Designing a nanobody against the rhodanese domain of yeast ubiquitin carboxyl-terminal hydrolase 5

Our target is the rhodanese domain of ubiquitin carboxyl-terminal hydrolase 5 from Saccharomyces cerevisiae: HGDALLLIDVRPRSEFVRAHIKCKNIICIDPASFKDSFTDQQIESVSLITSPHSDITFFSNRDKFKFIILYTDTQLHNNFQQRQTRILAKILSQNSVIKPLSGTKILILENGFSNWVKLGGAYQS

Our starting binder is this nanobody, numbered sequentially along the chain: QLQLVESGGGLVQAGGSMRLSCAASRNIRNYYMGWHRQAPGKQRELVAKIFRDVTDYADSVKGRFTISRDNTKNTVYLQMNSLKVEDTAVYYCAAYNKSSLELYWGQGTQVTVSS

Co-folded model of the target and the binder:
Amino acid sequence: HGDALLLIDVRPRSEFVRAHIKCKNIICIDPASFKDSFTDQQIESVSLITSPHSDITFFSNRDKFKFIILYTDTQLHNNFQQRQTRILAKILSQNSVIKPLSGTKILILENGFSNWVKLGGAYQS
Amino acid sequence: QLQLVESGGGLVQAGGSMRLSCAASRNIRNYYMGWHRQAPGKQRELVAKIFRDVTDYADSVKGRFTISRDNTKNTVYLQMNSLKVEDTAVYYCAAYNKSSLELYWGQGTQVTVSS
Repeated sequence: HGDALLLIDVRPRSEFVRAHIKCKNIICIDPASFKDSFTDQQIESVSLITSPHSDITFFSNRDKFKFIILYTDTQLHNNFQQRQTRILAKILSQNSVIKPLSGTKILILENGFSNWVKLGGAYQS
Repeated sequence: QLQLVESGGGLVQAGGSMRLSCAASRNIRNYYMGWHRQAPGKQRELVAKIFRDVTDYADSVKGRFTISRDNTKNTVYLQMNSLKVEDTAVYYCAAYNKSSLELYWGQGTQVTVSS
């Protein structure tokens, strides 16, 4: 277990590309790319189809991490993003049909990307 | 709704080339188009995708496969060069509508690479 953490940025890819939390194991899942009825299989096969292949690989190995931490933005225009972040956490914890995550803790970063930057957290573009 | 028909598969020697075609029943300009493959006993995997002019490839095919599209013919192509026995699979065309979250599949075309 060299790598303990997978970080999932639940913002539009354009925002992710501009800046995101600096992390070796980070992917972006667009909040508009899934519904509350999705399973983990549909996240992999539908939501990630627009993502770089490297993101698909990280997600397919999600059961190899001890923690999956989701974050979004808590500033302007973020009510939808916050709802979708909670939905994704629920999908991964409760609707995982192809890779149950019983050994992996799923957490949400409460105050999102803007607060991370405000507190001096490392980020990259 | 959206119908996809693959063609161009068959038997080819290792080191050879083959081009697959995927004809769509309507305009594909706003679809993410992709080629997937499924070898015996394996899960289906995405090998190439294209949206407008942006392409992406699985590492196993980079430099050997090229995806392209002709919007006037509603057709997507997969040019496969330097074929290897491990490229043997059923190849499926896929179309993804990001707005509706709908993913459409063709029926597949068999590609067999012999040594």

Every structure and outcome here is a computed view of the interface, not something measured in a lab.

1. We begin with Y32H, in the binder's CDR1. This candidate is predicted to associate with the target far less readily than the starting design. The original tyrosine rests against target T50, and with histidine in its place the binder cannot be positioned with any confidence. Histidine is also aromatic, but it is smaller and more polar, so it may cover this spot poorly. We keep Y32.

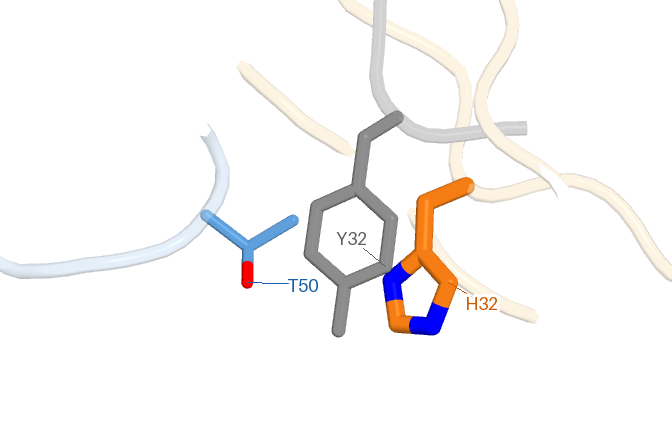
Y32H beside target T50, with the old side chain in gray, the new one in orange and the target in blue. Here and below, any dashes link polar atoms that lie close in one sampled model; the discussion ignores those that don't recur across predictions.

2. Next is D56S, in CDR2. Benchmarked against the starting design, it ranks far lower for predicted binding. The aspartate lies against target H53 and makes a hydrogen bond to its backbone, whereas the serine variant yields no reliable complex. Serine is shorter and uncharged, and probably cannot reach or accept that bond as well as a carboxylate does. D56 stays.

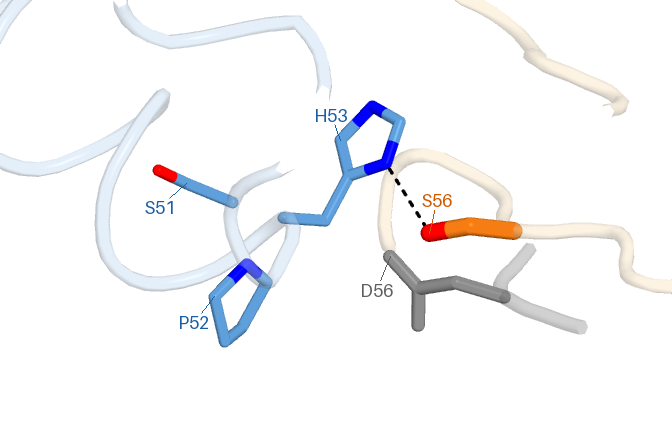
D56S with target S51, P52 and H53.

3. Now take L103I, in CDR3. This variant is predicted to gain a great deal of affinity, and it becomes the best design so far. Leucine only grazes target S45 and I49, while isoleucine settles against S45 and V46 in a target helix. Elsewhere, binder Y32 and framework L46 pick up target I49, and framework Q43 forms a hydrogen bond to the backbone of target I98. The two side chains are isomers, so the likely explanation is shape: branching nearer the backbone may seat the whole binder more snugly. We carry I103 forward.

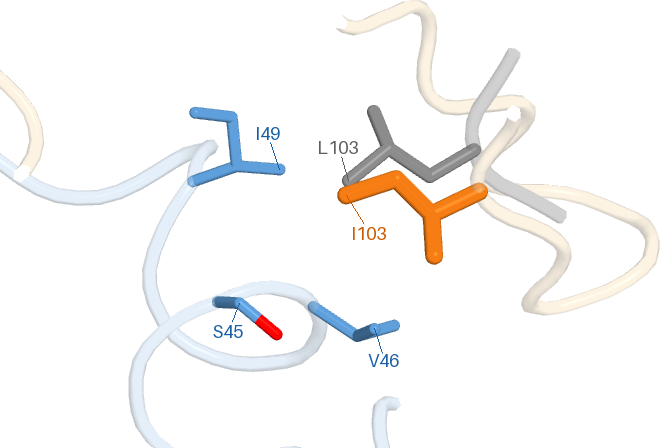
L103I with target S45, V46 and I49.

4. R29D reverses a charge in CDR1. In the prediction, this candidate associates about as readily as the best design so far. Neither the arginine nor the aspartate keeps a consistent contact with the target, which probably explains why so drastic a chemical change matters so little. The substitution is not carried forward.

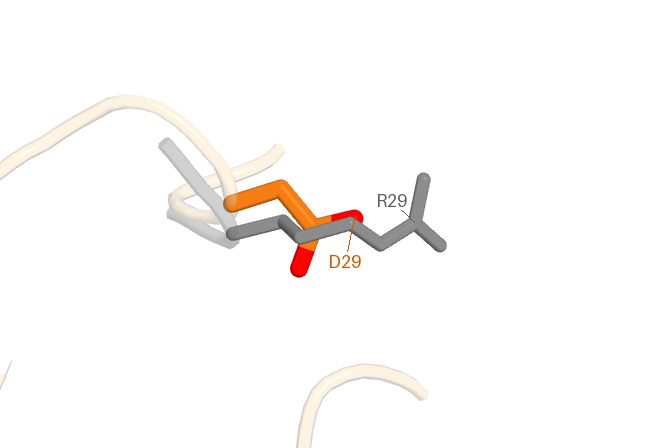
R29D, with no target residue near enough to be drawn.

5. We return to CDR3 with Y96H. Set against the best design so far, it ranks far lower for computed binding. The tyrosine sits on target V46, I49 and T50, a largely nonpolar patch, and the histidine variant has no dependable placement. A reasonable inference is that histidine's ring nitrogens are costly to bury against valine and isoleucine side chains, which offer them no hydrogen bonds. We set it aside.

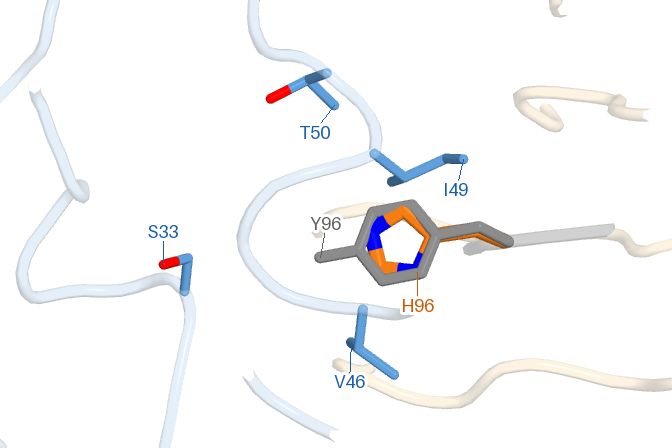
Y96H with target S33, V46, I49 and T50.

6. K98L is in the same loop. This variant is expected to keep roughly the affinity of the best design so far. The binder's lysine just brushes target T50, and leucine makes fuller contact with it. Notice that a closer contact need not make a better design, and the contacts alone do not tell us why this one brings no gain. The binder keeps K98.

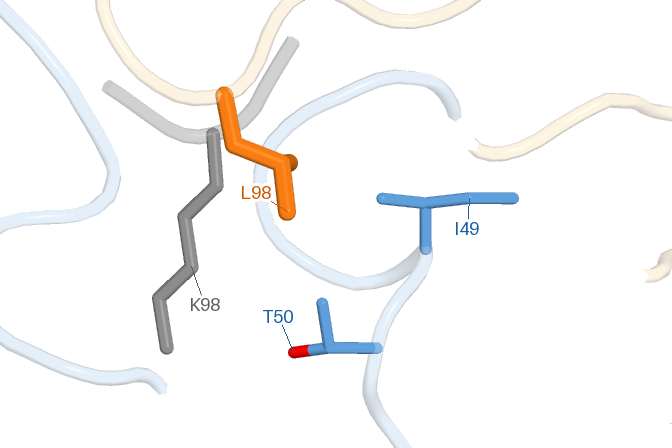
K98L with target I49 and T50.

7. Consider K49Y, in CDR2. The candidate is modelled as associating far less readily than the best design so far. The binder's lysine lies along target I49 and makes hydrogen bonds to the backbone of I49 and S51. Tyrosine instead meets target T50, and the binder shifts. Binder Y32 and L46 leave target I49, and binder Q43 loses its bond to target I98. New contacts do appear: binder H36 with target I49, binder L46 with target T50, and a salt bridge from binder K98 to target D30. They apparently cannot replace an amino group that is well suited to backbone carbonyls, so K49 stays.

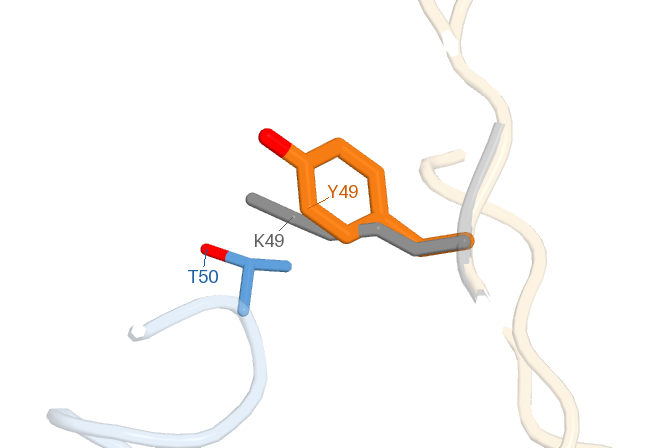
K49Y with target T50, the old binder laid onto the new pose.

8. L101D puts an acid into CDR3. Compared with the best design so far, it ranks far lower for predicted binding. The leucine nestles among target S33, F34 and K35, and with aspartate no trustworthy arrangement emerges. You might expect an acid to pair with target K35, but the result suggests that this loop prefers nonpolar bulk, which can lie against a phenylalanine and the carbon stem of a lysine. We retain L101.

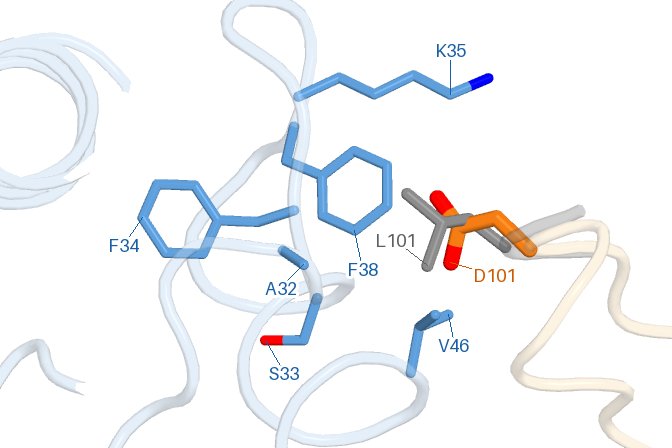
L101D laid onto the earlier design's pose, with target A32, S33, F34, K35, F38 and V46.

9. Back in CDR1, we have Y32G. The variant is predicted to lose much of its affinity relative to the best design so far. The tyrosine now touches both I49 and T50 of the target, and without it the binder's placement becomes uncertain. Glycine offers no side chain and may also loosen the loop. Together with histidine, it suggests that this position needs a large ring, and we keep the tyrosine.

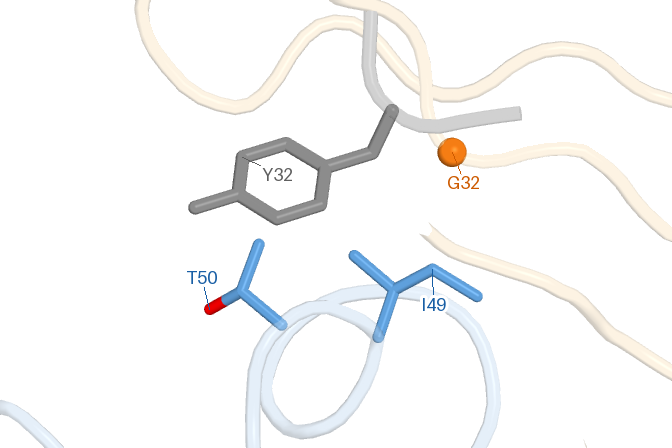
Y32G with target I49 and T50.

10. Y96G makes the same substitution in CDR3. This candidate is expected to associate far less readily than the best design so far. The side chain that covers target V46, I49 and T50 is gone, and no convincing complex is found. Histidine presumably gives this patch too polar a partner, while glycine gives it nothing to lean on. We leave this one behind as well.

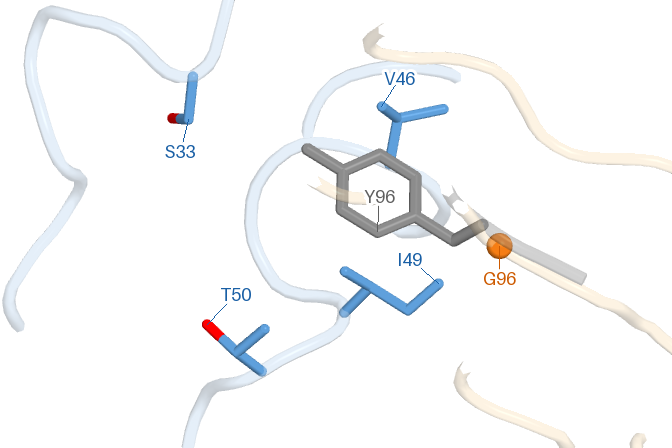
Y96G with target S33, V46, I49 and T50.

11. Further along CDR3 comes I103P. Benchmarked against the best design so far, it ranks far lower for modelled binding. Proline holds on to target V46 but gives up S45. Binder Y32 also loses target I49, and binder Q43 its bond to target I98, both contacts that arrived with isoleucine. A new salt bridge between binder E102 and target K35 does not compensate. Proline's ring restricts the backbone and may disturb how the loop sits, so I103 remains.

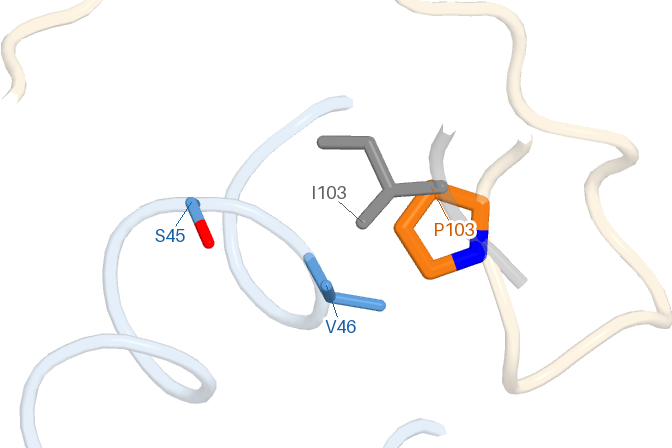
I103P with target S45 and V46.

12. Now we come to Y96V, also in CDR3. The variant is predicted to gain substantially in affinity, and it becomes the best design so far. Valine keeps the tyrosine's contacts with target V46 and I49 and lets go of T50, while binder L101 now reaches target V46 too. A compact nonpolar side chain seems to satisfy the patch and leave room for a neighbor to close in. So the losses with histidine and glycine do not mean that tyrosine is ideal. We carry V96 forward with I103.

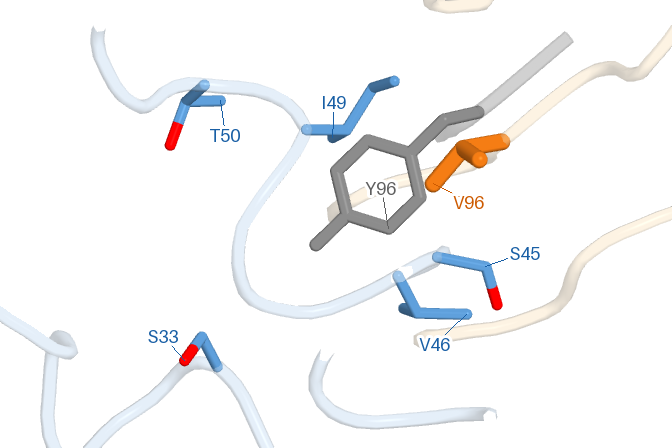
Y96V with target S33, S45, V46, I49 and T50.

13. V96F changes that position again. In the prediction, this candidate associates far less readily than the best design so far. Phenylalanine adds target T50 to the valine's contacts with V46 and I49, but its neighbors pay for it: binder Y32 loses target I49, binder K98 loses target T50, and binder L101 loses target V46. The ring probably crowds the interface, which would mean that size matters here as well as nonpolar character. V96 stays.

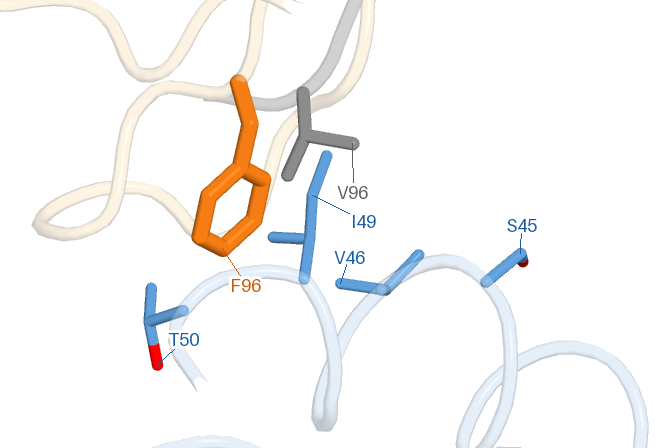
V96F with target S45, V46, I49 and T50.

14. Y32Q brings an amide into CDR1. Against the best design so far, it ranks far lower for predicted binding. Where tyrosine leans on target I49 and T50, glutamine touches T50 and makes a hydrogen bond to the backbone of I49. The binder moves, and although its I103 gains target I49, its K49, V96 and L101 no longer pack against target I49, V46 and F34, respectively. The new bond appears to be a poor trade for a broad ring that helps hold the binder in position. We keep Y32.

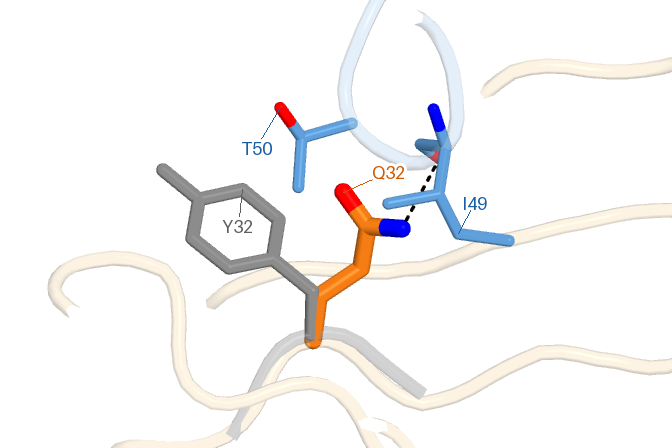
Y32Q with target I49 and T50, the old binder laid onto the new pose.

15. K49Y returns in CDR2, this time alongside V96. The variant is computed to lose a great deal of affinity relative to the best design so far. The lysine again lies against target I49 and bonds to the backbone of I49 and S51, and this time the tyrosine variant cannot be placed reliably at all. A loss in both backgrounds supports the idea that the lysine acts as an anchor, and it is retained.

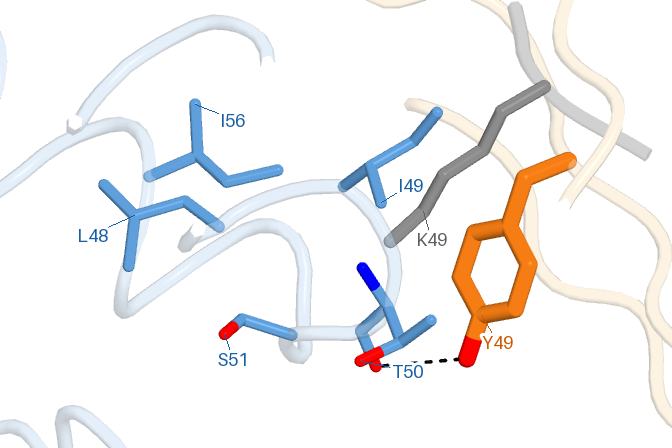
K49Y with target L48, I49, T50, S51 and I56.

16. I103N places a polar side chain in CDR3. This candidate is predicted to associate less readily than the best design so far. Asparagine keeps the isoleucine's contact with target V46 but loses S45, which binder W105 now touches instead. That may cushion the loss, but an amide probably matches this helix surface less well than isoleucine's branched hydrocarbon. We keep I103.

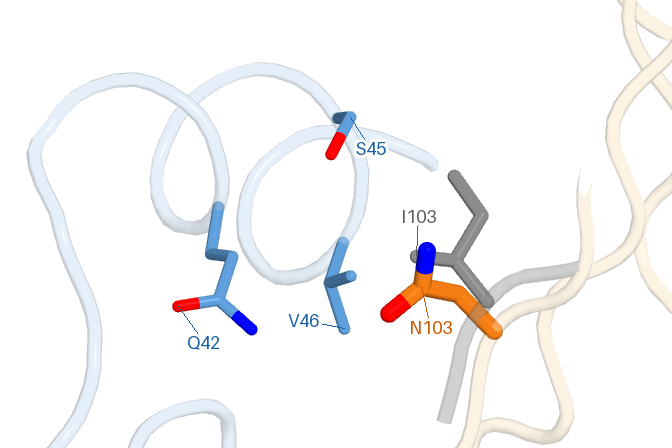
I103N with target Q42, S45 and V46.

The best design overall is candidate 12, which carries Y96V+L103I. It ranks far above the start for predicted binding, and its interface is modelled with confidence. Here is its sequence: QLQLVESGGGLVQAGGSMRLSCAASRNIRNYYMGWHRQAPGKQRELVAKIFRDVTDYADSVKGRFTISRDNTKNTVYLQMNSLKVEDTAVYYCAAVNKSSLEIYWGQGTQVTVSS

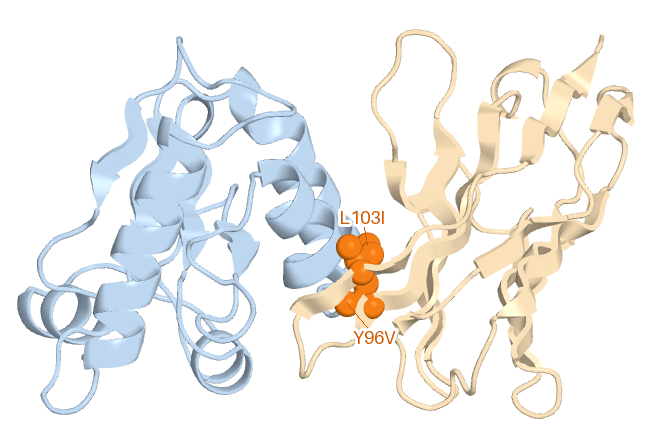
The whole final complex, with the target in pale blue, the binder in pale orange and the side chains changed by Y96V+L103I as orange spheres.

So what does this target want from a binder? The predictions favor closely fitted nonpolar side chains around its helix residues S45, V46 and I49 and the adjoining T50. At binder position 96 that means compact valine, ahead of bulky aromatic rings, histidine or glycine. At position 103 it means isoleucine, ahead of leucine, proline or asparagine. At position 32 they favor tyrosine's broad ring over histidine, glutamine or glycine, and at position 101 leucine over aspartate, facing the target loop that holds S33, F34, K35 and F38.

They also favor polar side chains that reach the target's backbone: binder K49 to target I49 and S51, and binder D56 to target H53. Binder positions 29 and 98 each tolerate the one substitution tried. Binder Q43, L46, A58 and S100 also touch the target in the final model, but their preferences are untested. For predicted binding, the things to avoid are removing the K49 and D56 anchors, putting polar groups or gaps into the nonpolar contacts, and adding bulk that gains a contact at its neighbors' expense.